Designing a nanobody against an Anaerostipes HTH domain-containing protein

The target is an HTH domain-containing protein from Anaerostipes, possibly just one domain of it: MKRRSTEIMQAILRSKENDISAKQFMSRYDISRRTLKNDINEINDFLKTISMEEILITEDGSFKFGGGCLTEKQ

The starting nanobody binder, numbered sequentially along its chain, is: QVQLVESGGGLVQPGGSLRLSCAASRSVSRFVYMGWYRQAPGKERESVASHYVLGPIEYADSVKGRFTISRDNAKNTVYLQMNSLKPEDTAVYYCTTREMSRRSNSWGQGTQVTVSS

The two are predicted to dock like this:
């Protein structure tokens, strides 16, 4: 997984107050919305491998866990 | 809002083992943080084991090599395996978790562990 995607994932998962937005990442990394979405897709592929729910971008540009995921014995 | 219920505590002799369970009312696949704390009478609550999902598992020095934290997504449960128990491990053990974008942890009511001959 790309370094940028790793950094974005870590920032989102460590957030304690829903204060992280898509706009902040686009400005911080100088990337388009399409590029950010591609990064989120890469992050979600990784999250699936560790049995975590996927991350969704909300309509207001914040992040949340989505629906359920398939569970596996660890 | 997440409900956590600990179980598996009890009275055990020194050198014995116990496995604590923490049943969650939501999927453990949503927990970015899972931990076990303990509080002995007259003492402050202390961290025993903790796991941030992208980081290493951390243990208190006093329990390293003896205690193991884990989770089972299918059973929606977090575990603490406790081996080689000592009288100083006697305490109420609390499960704690946090979801993404939450300011504070959720806590269980605790389960008593007593290590005595």
């Amino acid at each position: 997984m790309k370094r940028r995607s790793t950094e974005i994932m870590q920032a989102i998962l460590r957030s304690k107050e829903n204060d992280i937005s898509a706009k902040q990442f686009m400005s911080r990394y100088d990337i388009s919305r399409r590029t950010l979405k591609n990064d989120i897709n890469e992050i979600n592929d990784f999250l699936k491998t560790i049995s975590m729910e996927e991350i969704l971008i909300t309509e207001d540009g914040s992040f949340k866990f989505g629906g359920g995921c398939l569970t596996e014995k660890q | 809002q997440v409900q956590l219920v600990e179980s598996g505590g009890g009275l055990v002799q020194p050198g014995g083992s116990l496995r604590l369970s923490c049943a969650a009312s939501r999927s453990v696949s949503r927990f970015v943080y899972m931990g076990w704390y303990r509080q002995a009478p007259g003492k402050e609550r202390e961290s025993v084991a903790s796991h941030y999902v992208l980081g290493p598992i951390e243990y208190a020095d006093s329990v390293k090599g003896r205690f193991t934290i884990s989770r089972d997504n299918a059973k929606n449960t977090v575990y603490l395996q406790m081996n080689s128990l000592k009288p100083e491990d006697t305490a109420v053990y609390y499960c704690t978790t946090r979801e993404m974008s939450r300011r504070s942890n959720s806590w269980g009511q605790g389960t008593q562990v007593t290590v005595s001959s």

Nothing here is measured in a lab: every structure and every outcome comes from a computer prediction.

What happens with S101P and R102K, both in the binder's CDR3? The design ranks far lower than the start, and the model cannot place it reliably. S101 makes a backbone hydrogen bond with target S15 and touches N18, while R102 only grazes the target. Proline has no backbone NH and stiffens a loop, so it is the likelier cause.

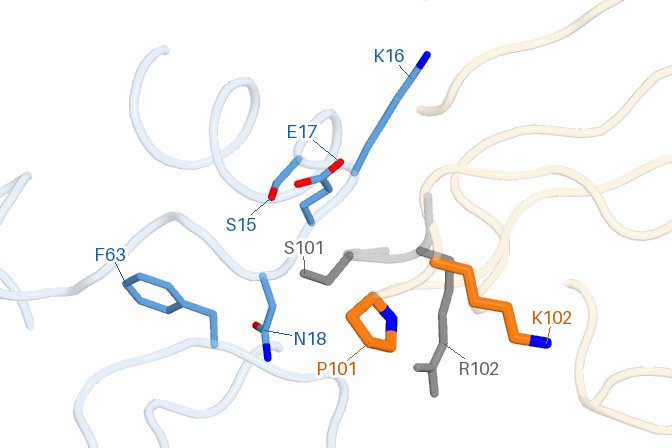
S101P and R102K, overlaid on the earlier pose near target S15, K16 and N18, with old side chains gray, new ones orange and target residues blue. Only one of the repeated predictions is pictured each time, with dashes for its possible hydrogen bonds; the description keeps to bonds found in a majority of the models.

How do S27D in CDR1 and L54R in CDR2 fare? They come out far behind in the prediction, with no dependable binding position. L54 rests against target M9, Q10 and L13, a largely greasy helix surface that probably suits a charge poorly. D27 could also be repelled by the target's nearby E53.

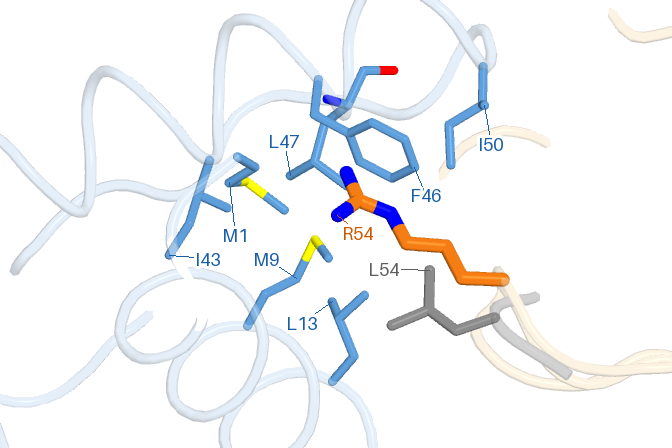
L54R, overlaid on the earlier pose near target M9, L13 and F46.

What about S29P in CDR1 with Y52F in CDR2? This design is much less likely to bind, by the model, and its placement is uncertain. S29 touches target M52 and hydrogen-bonds to E53 through the backbone, a pairing proline may disrupt. Y52F removes only a hydroxyl from the ring beside target R14.

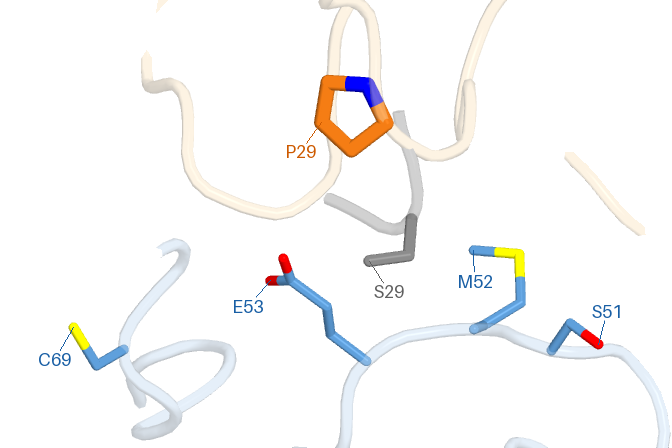
S29P beside target S51, M52 and E53.

What does R30S in CDR1 do alongside Y52M? The pair is expected to hurt badly, and no convincing complex emerges. R30 lies against target F65 and forms a salt bridge with E53, and Y52 leans on R14. A tiny serine and a flexible methionine may cover these surfaces less well.

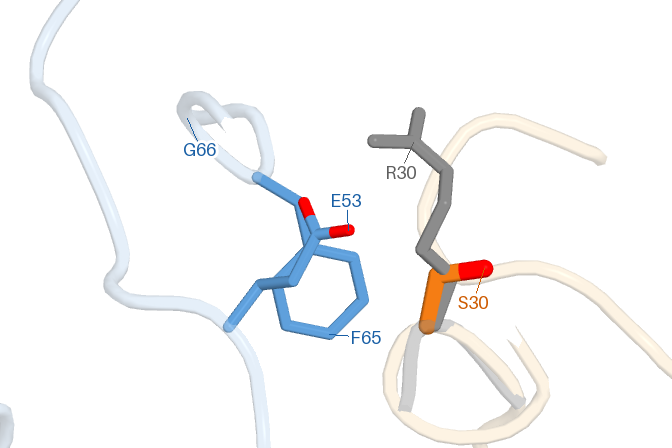
R30S, overlaid on the earlier pose near target E53 and F65.

How does Y52H with S101Y compare? It ranks higher and becomes the best design so far. H52 still leans on target R14. Y101 keeps the backbone bond to S15, spreads its ring across S15, E17, N18 and F63, and hydrogen-bonds to the F63 backbone. That broader coverage may explain the gain, although H52 could share the credit.

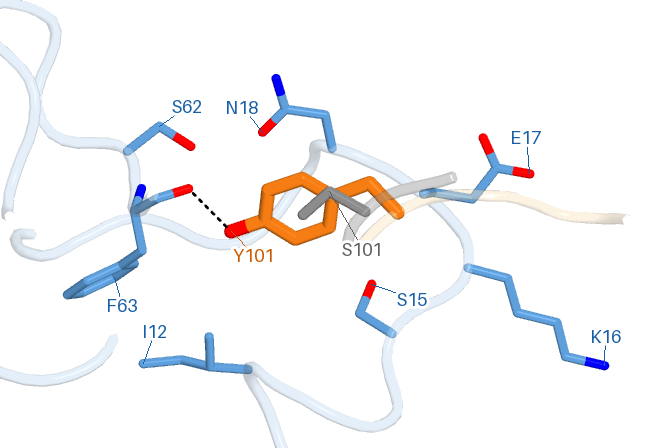
S101Y among target S15, E17, N18 and F63.

From there, what do S29N and Y101L bring? They are expected to help, and both are carried forward. N29 keeps the backbone bond to target E53. L101 gives up the tyrosine's hydrogen bonds and touches E17 and I20, while the backbone of binder L54 gains a bond to target R14. These mixed changes leave the gain without a clear explanation.

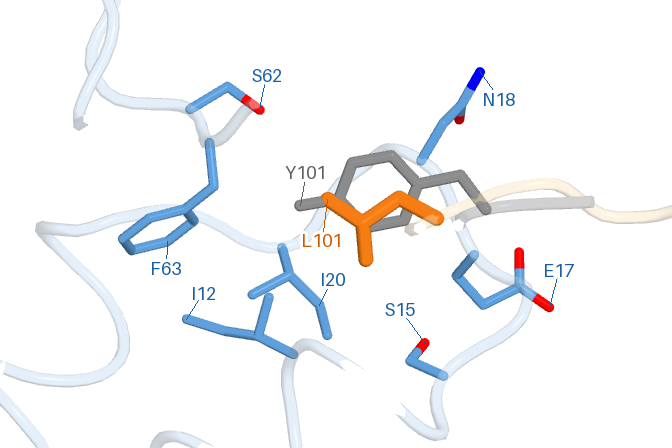
Y101L near target E17, N18 and I20.

What follows from L101V and R102Y in CDR3? The design falls far behind in the prediction and has no trustworthy placement. Valine is shorter than leucine and may not reach target E17 and I20. Tyrosine also brings a bulky ring to a position that hardly meets the target.

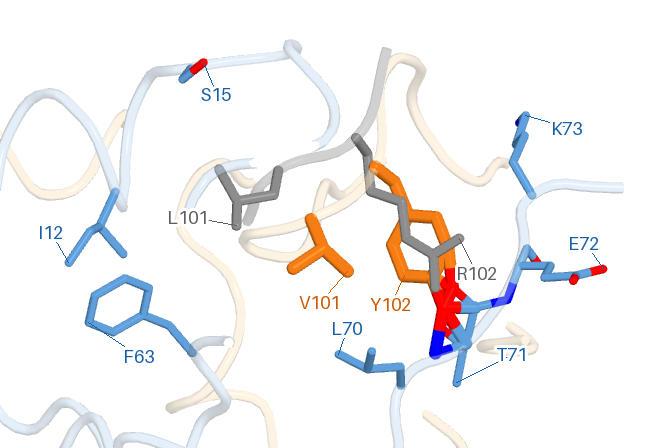
L101V and R102Y, shown with target I12, S15 and F63.

And N29T with H52R? The ranking drops sharply, leaving the binding position in doubt. In the best design so far, N29 pairs with target E53, and H52 hydrogen-bonds to the L13 backbone while touching L13 and R14. An arginine there would sit beside the positive R14, so repulsion is a plausible cause.

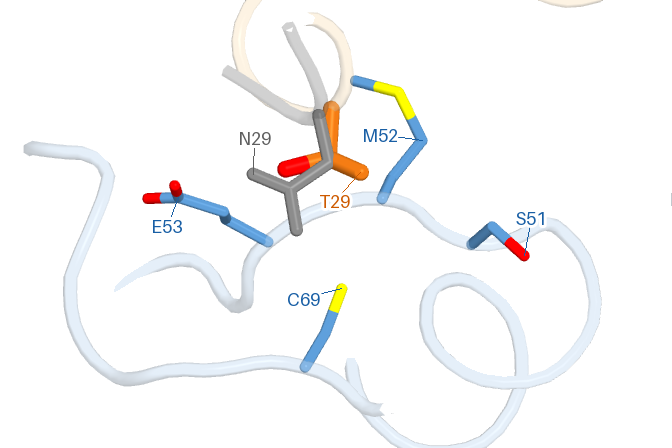
N29T beside target S51, M52 and E53.

What is the effect of F31K in CDR1 with R102N? They are expected to hurt greatly. Both positions only brush the target before and after, 31 at M52 and 102 at S15 and K16. Elsewhere, the binder's H52 and L54 lose their hydrogen bonds to target L13 and R14, which suggests an indirect effect on how the loops sit.

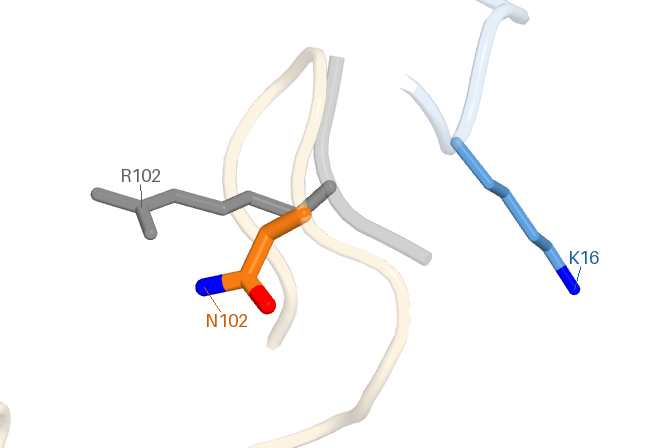
R102N near target K16.

Where do N29V and R102K land? They come out behind the best design so far. V29 keeps the backbone bond to target E53 but now leans on S51 and M52 instead, and K102 remains at the fringe near K16. Such small shifts do not explain the loss.

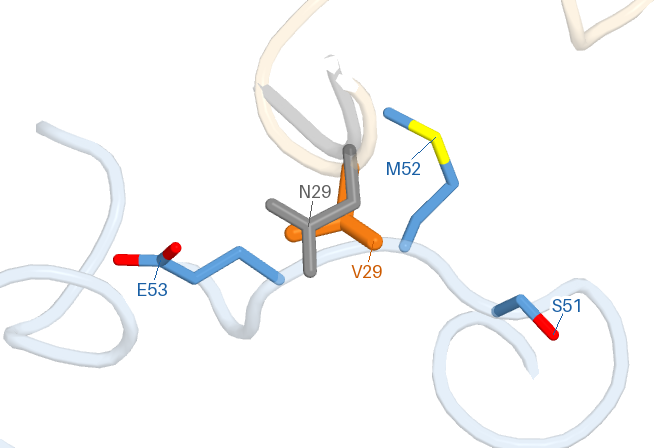
N29V beside target S51, M52 and E53.

What about G55N in CDR2 with R98Y in CDR3? By the model, binding is far less likely, and the complex is poorly defined. R98 touches target K16 and hydrogen-bonds to the S15 backbone, which a rigid ring may not reproduce. G55 hardly meets target R14, but replacing a glycine could strain the CDR2 turn.

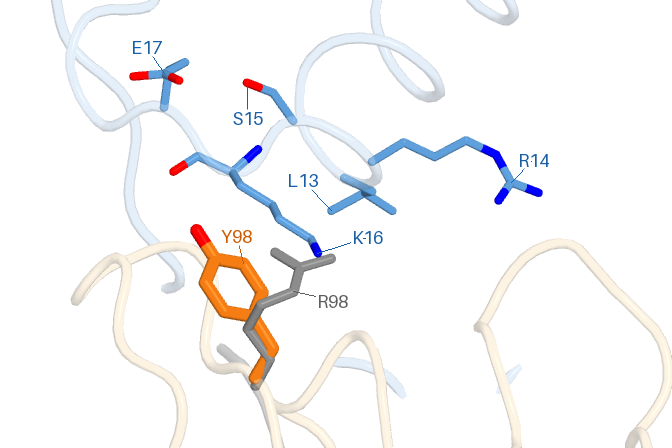
R98Y, overlaid on the earlier pose near target S15, K16 and E17.

How do L54F and R102L perform? The design ranks much lower, without a reliable placement. L54 fits against target M9, Q10, L13 and R14. Phenylalanine is just as greasy but larger, so size may matter here, though the peripheral R102L cannot be ruled out.

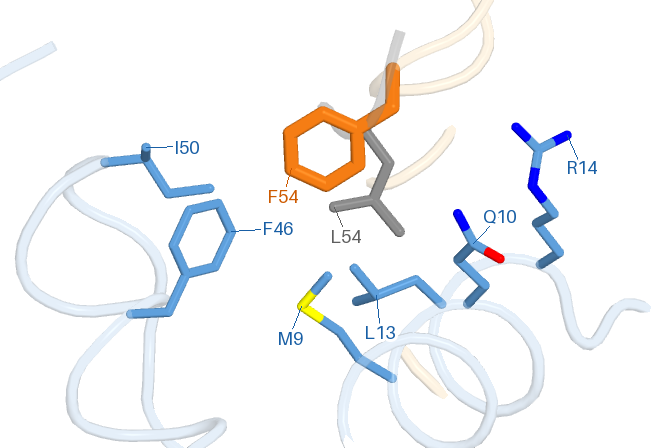
L54F near target M9, Q10, L13 and R14.

What comes of N29S with M100R in CDR3? A large loss is predicted, and the model no longer settles on a complex. M100 nestles among target I12, L13, I55, K64 and F65, a mostly hydrophobic site with a positive lysine, where arginine should be unwelcome. Serine at 29 was tolerated earlier, which points toward M100R.

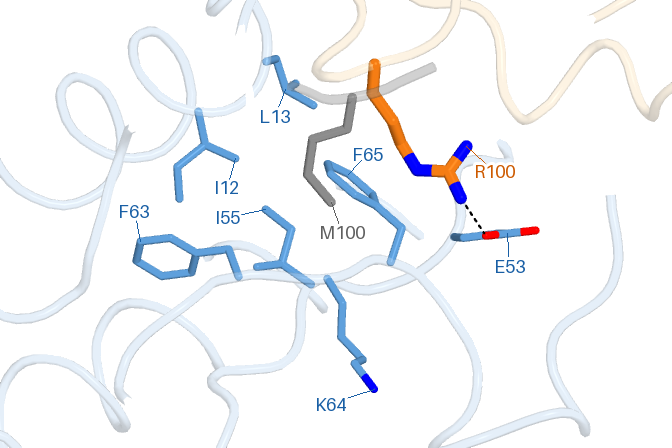
M100R among target I12, L13, I55, K64 and F65.

What happens with H52F and, in CDR3, R103Y? The design ranks lower. F52 still touches target L13 and R14 but cannot make histidine's hydrogen bond to the L13 backbone. Y103 keeps the backbone bond to target K16 but loses the salt bridge with E17. Either missing polar contact could be responsible.

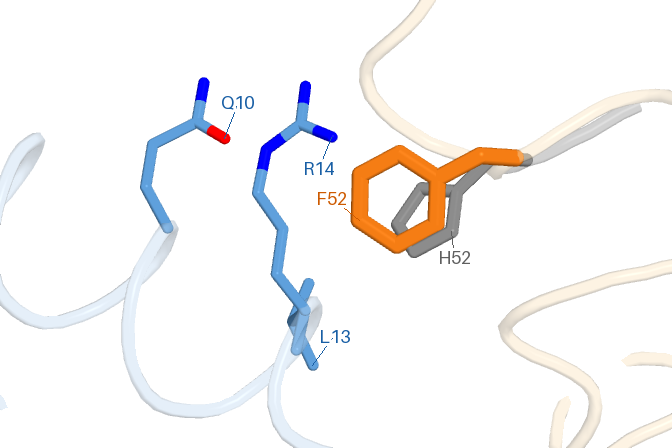
H52F beside target Q10, L13 and R14.

How do R30T and F31L, neighbors in CDR1, fare? They come out ahead in the prediction and are kept. T30 still touches target E53 and F65 without arginine's salt bridge, so that bridge appears dispensable. L31 stays at the edge of target M52, and binder M100 gains contact with target F63. The smaller side chains may let the loops settle better.

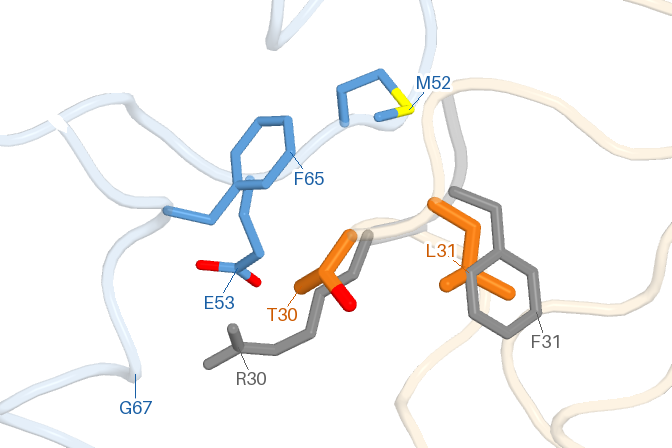
R30T and F31L near target M52, E53 and F65.

What do R98I and R103D do to this design? They are expected to hurt severely. R98 sits near the like-charged target K16, and I98 loses steady contact altogether. D103 touches K16 but forfeits the backbone bond to it and the salt bridge with E17, whose charge it now shares. Binder H52 and L54 also lose hydrogen bonds, so the disturbance seems to spread.

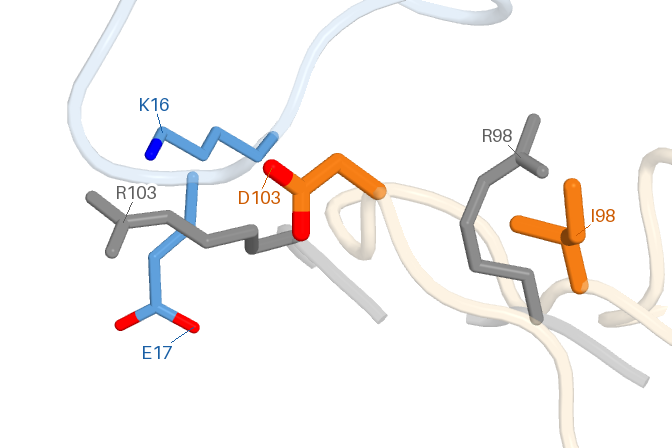
R103D and R98I near target K16 and E17.

And G55E with R103N? This design is less likely to bind, by the model. E55 gains a salt bridge with target R14, while N103 keeps the backbone bond to K16 but loses the bridge with E17. Binder L54 also loses its bond to R14. The new charge pair apparently fails to offset what is given up.

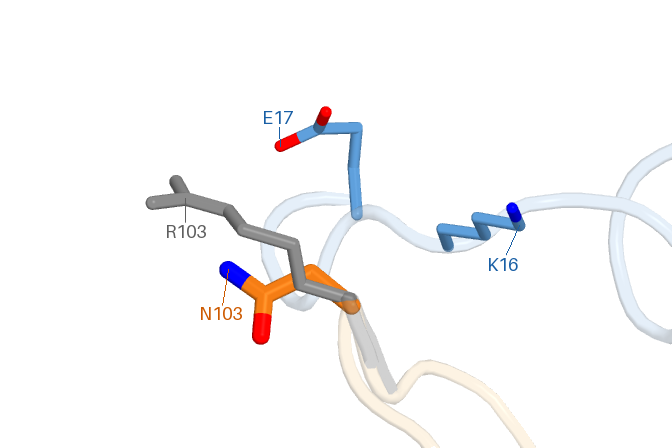
R103N beside target K16 and E17.

How does N29G with L101F compare? It ranks about level and is not adopted. G29 keeps the backbone bond to target E53 but no longer touches M52. Where L101 now meets I12 and I20, F101 also covers S15, E17, N18 and F63 and restores the backbone bond to S15. Binder M100 loses touch with target I55 and F63, so gains and losses may cancel.

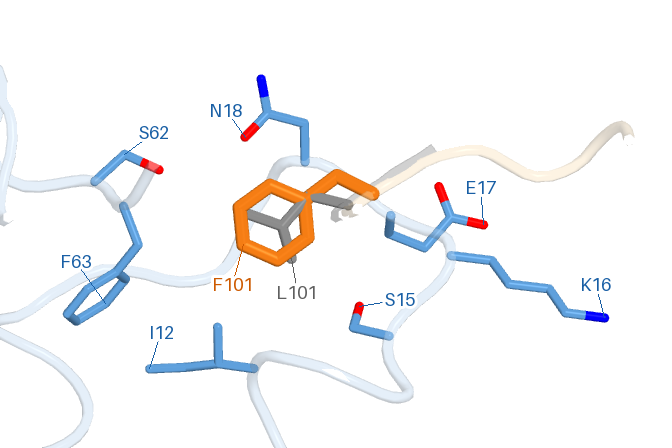
L101F among target I12, S15, E17, N18 and F63.

What about S27R with L101Y? The pair ranks higher and is kept. S27 has no lasting contact, whereas R27 forms a salt bridge with target E53 and a hydrogen bond to the G66 backbone. Y101 covers S15, E17, N18 and I20 and bonds to the backbones of S15 and F63. Both plausibly contribute, although binder M100 again loses target I55 and F63.

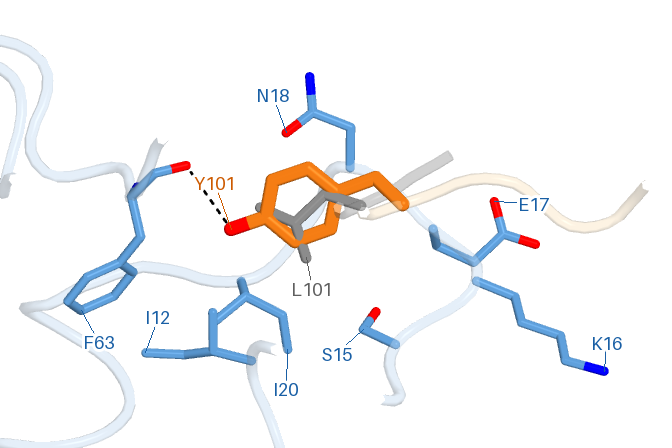
L101Y among target S15, E17, N18, I20 and F63.

This is the best design overall. It carries S27R, S29N, R30T, F31L, Y52H and S101Y, ranks far above the start, and has a confidently predicted interface. Its sequence is: QVQLVESGGGLVQPGGSLRLSCAASRRVNTLVYMGWYRQAPGKERESVASHHVLGPIEYADSVKGRFTISRDNAKNTVYLQMNSLKPEDTAVYYCTTREMYRRSNSWGQGTQVTVSS

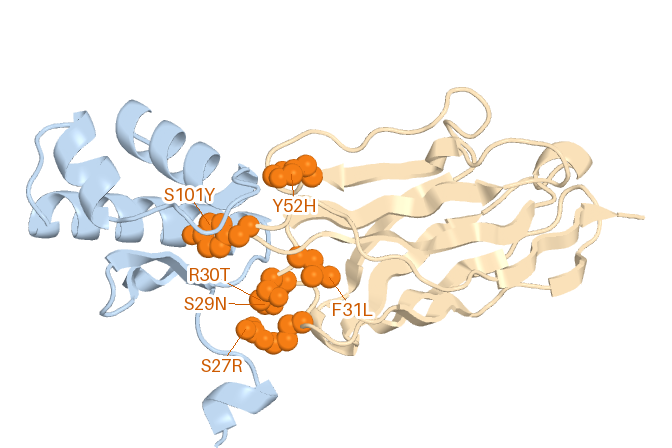
The final complex, with the target pale blue, the binder pale orange and the side chains that differ from the start as orange spheres.

Since the edits come in pairs, what this target wants at any one position remains an inference. The predictions favor a hydrophobic center, with binder L54 against target M9, Q10 and L13, M100 against I12, K64 and F65, V32 on F65 and V53 on M52. Around it, they favor polar partners. In CDR1, R27 supplies a positive charge for target E53, N29 pairs with its backbone, and a compact T30 touches E53 and F65. In CDR2, H52 offers a ring that can hydrogen-bond to the target's L13 backbone. In CDR3, position 101 suits a sizeable side chain, such as tyrosine or leucine, reaching toward target E17 and I20, and R103 supplies a positive charge for E17.

The predictions argue against proline at binder positions 29 and 101, where the backbone pairs with the target, and against arginine at 52, 54 or 100 or a bulky ring at 54. Every design that replaces binder G55, R98, R102 or R103 also ranks lower, so these are best left alone, even where they make little direct contact with the target.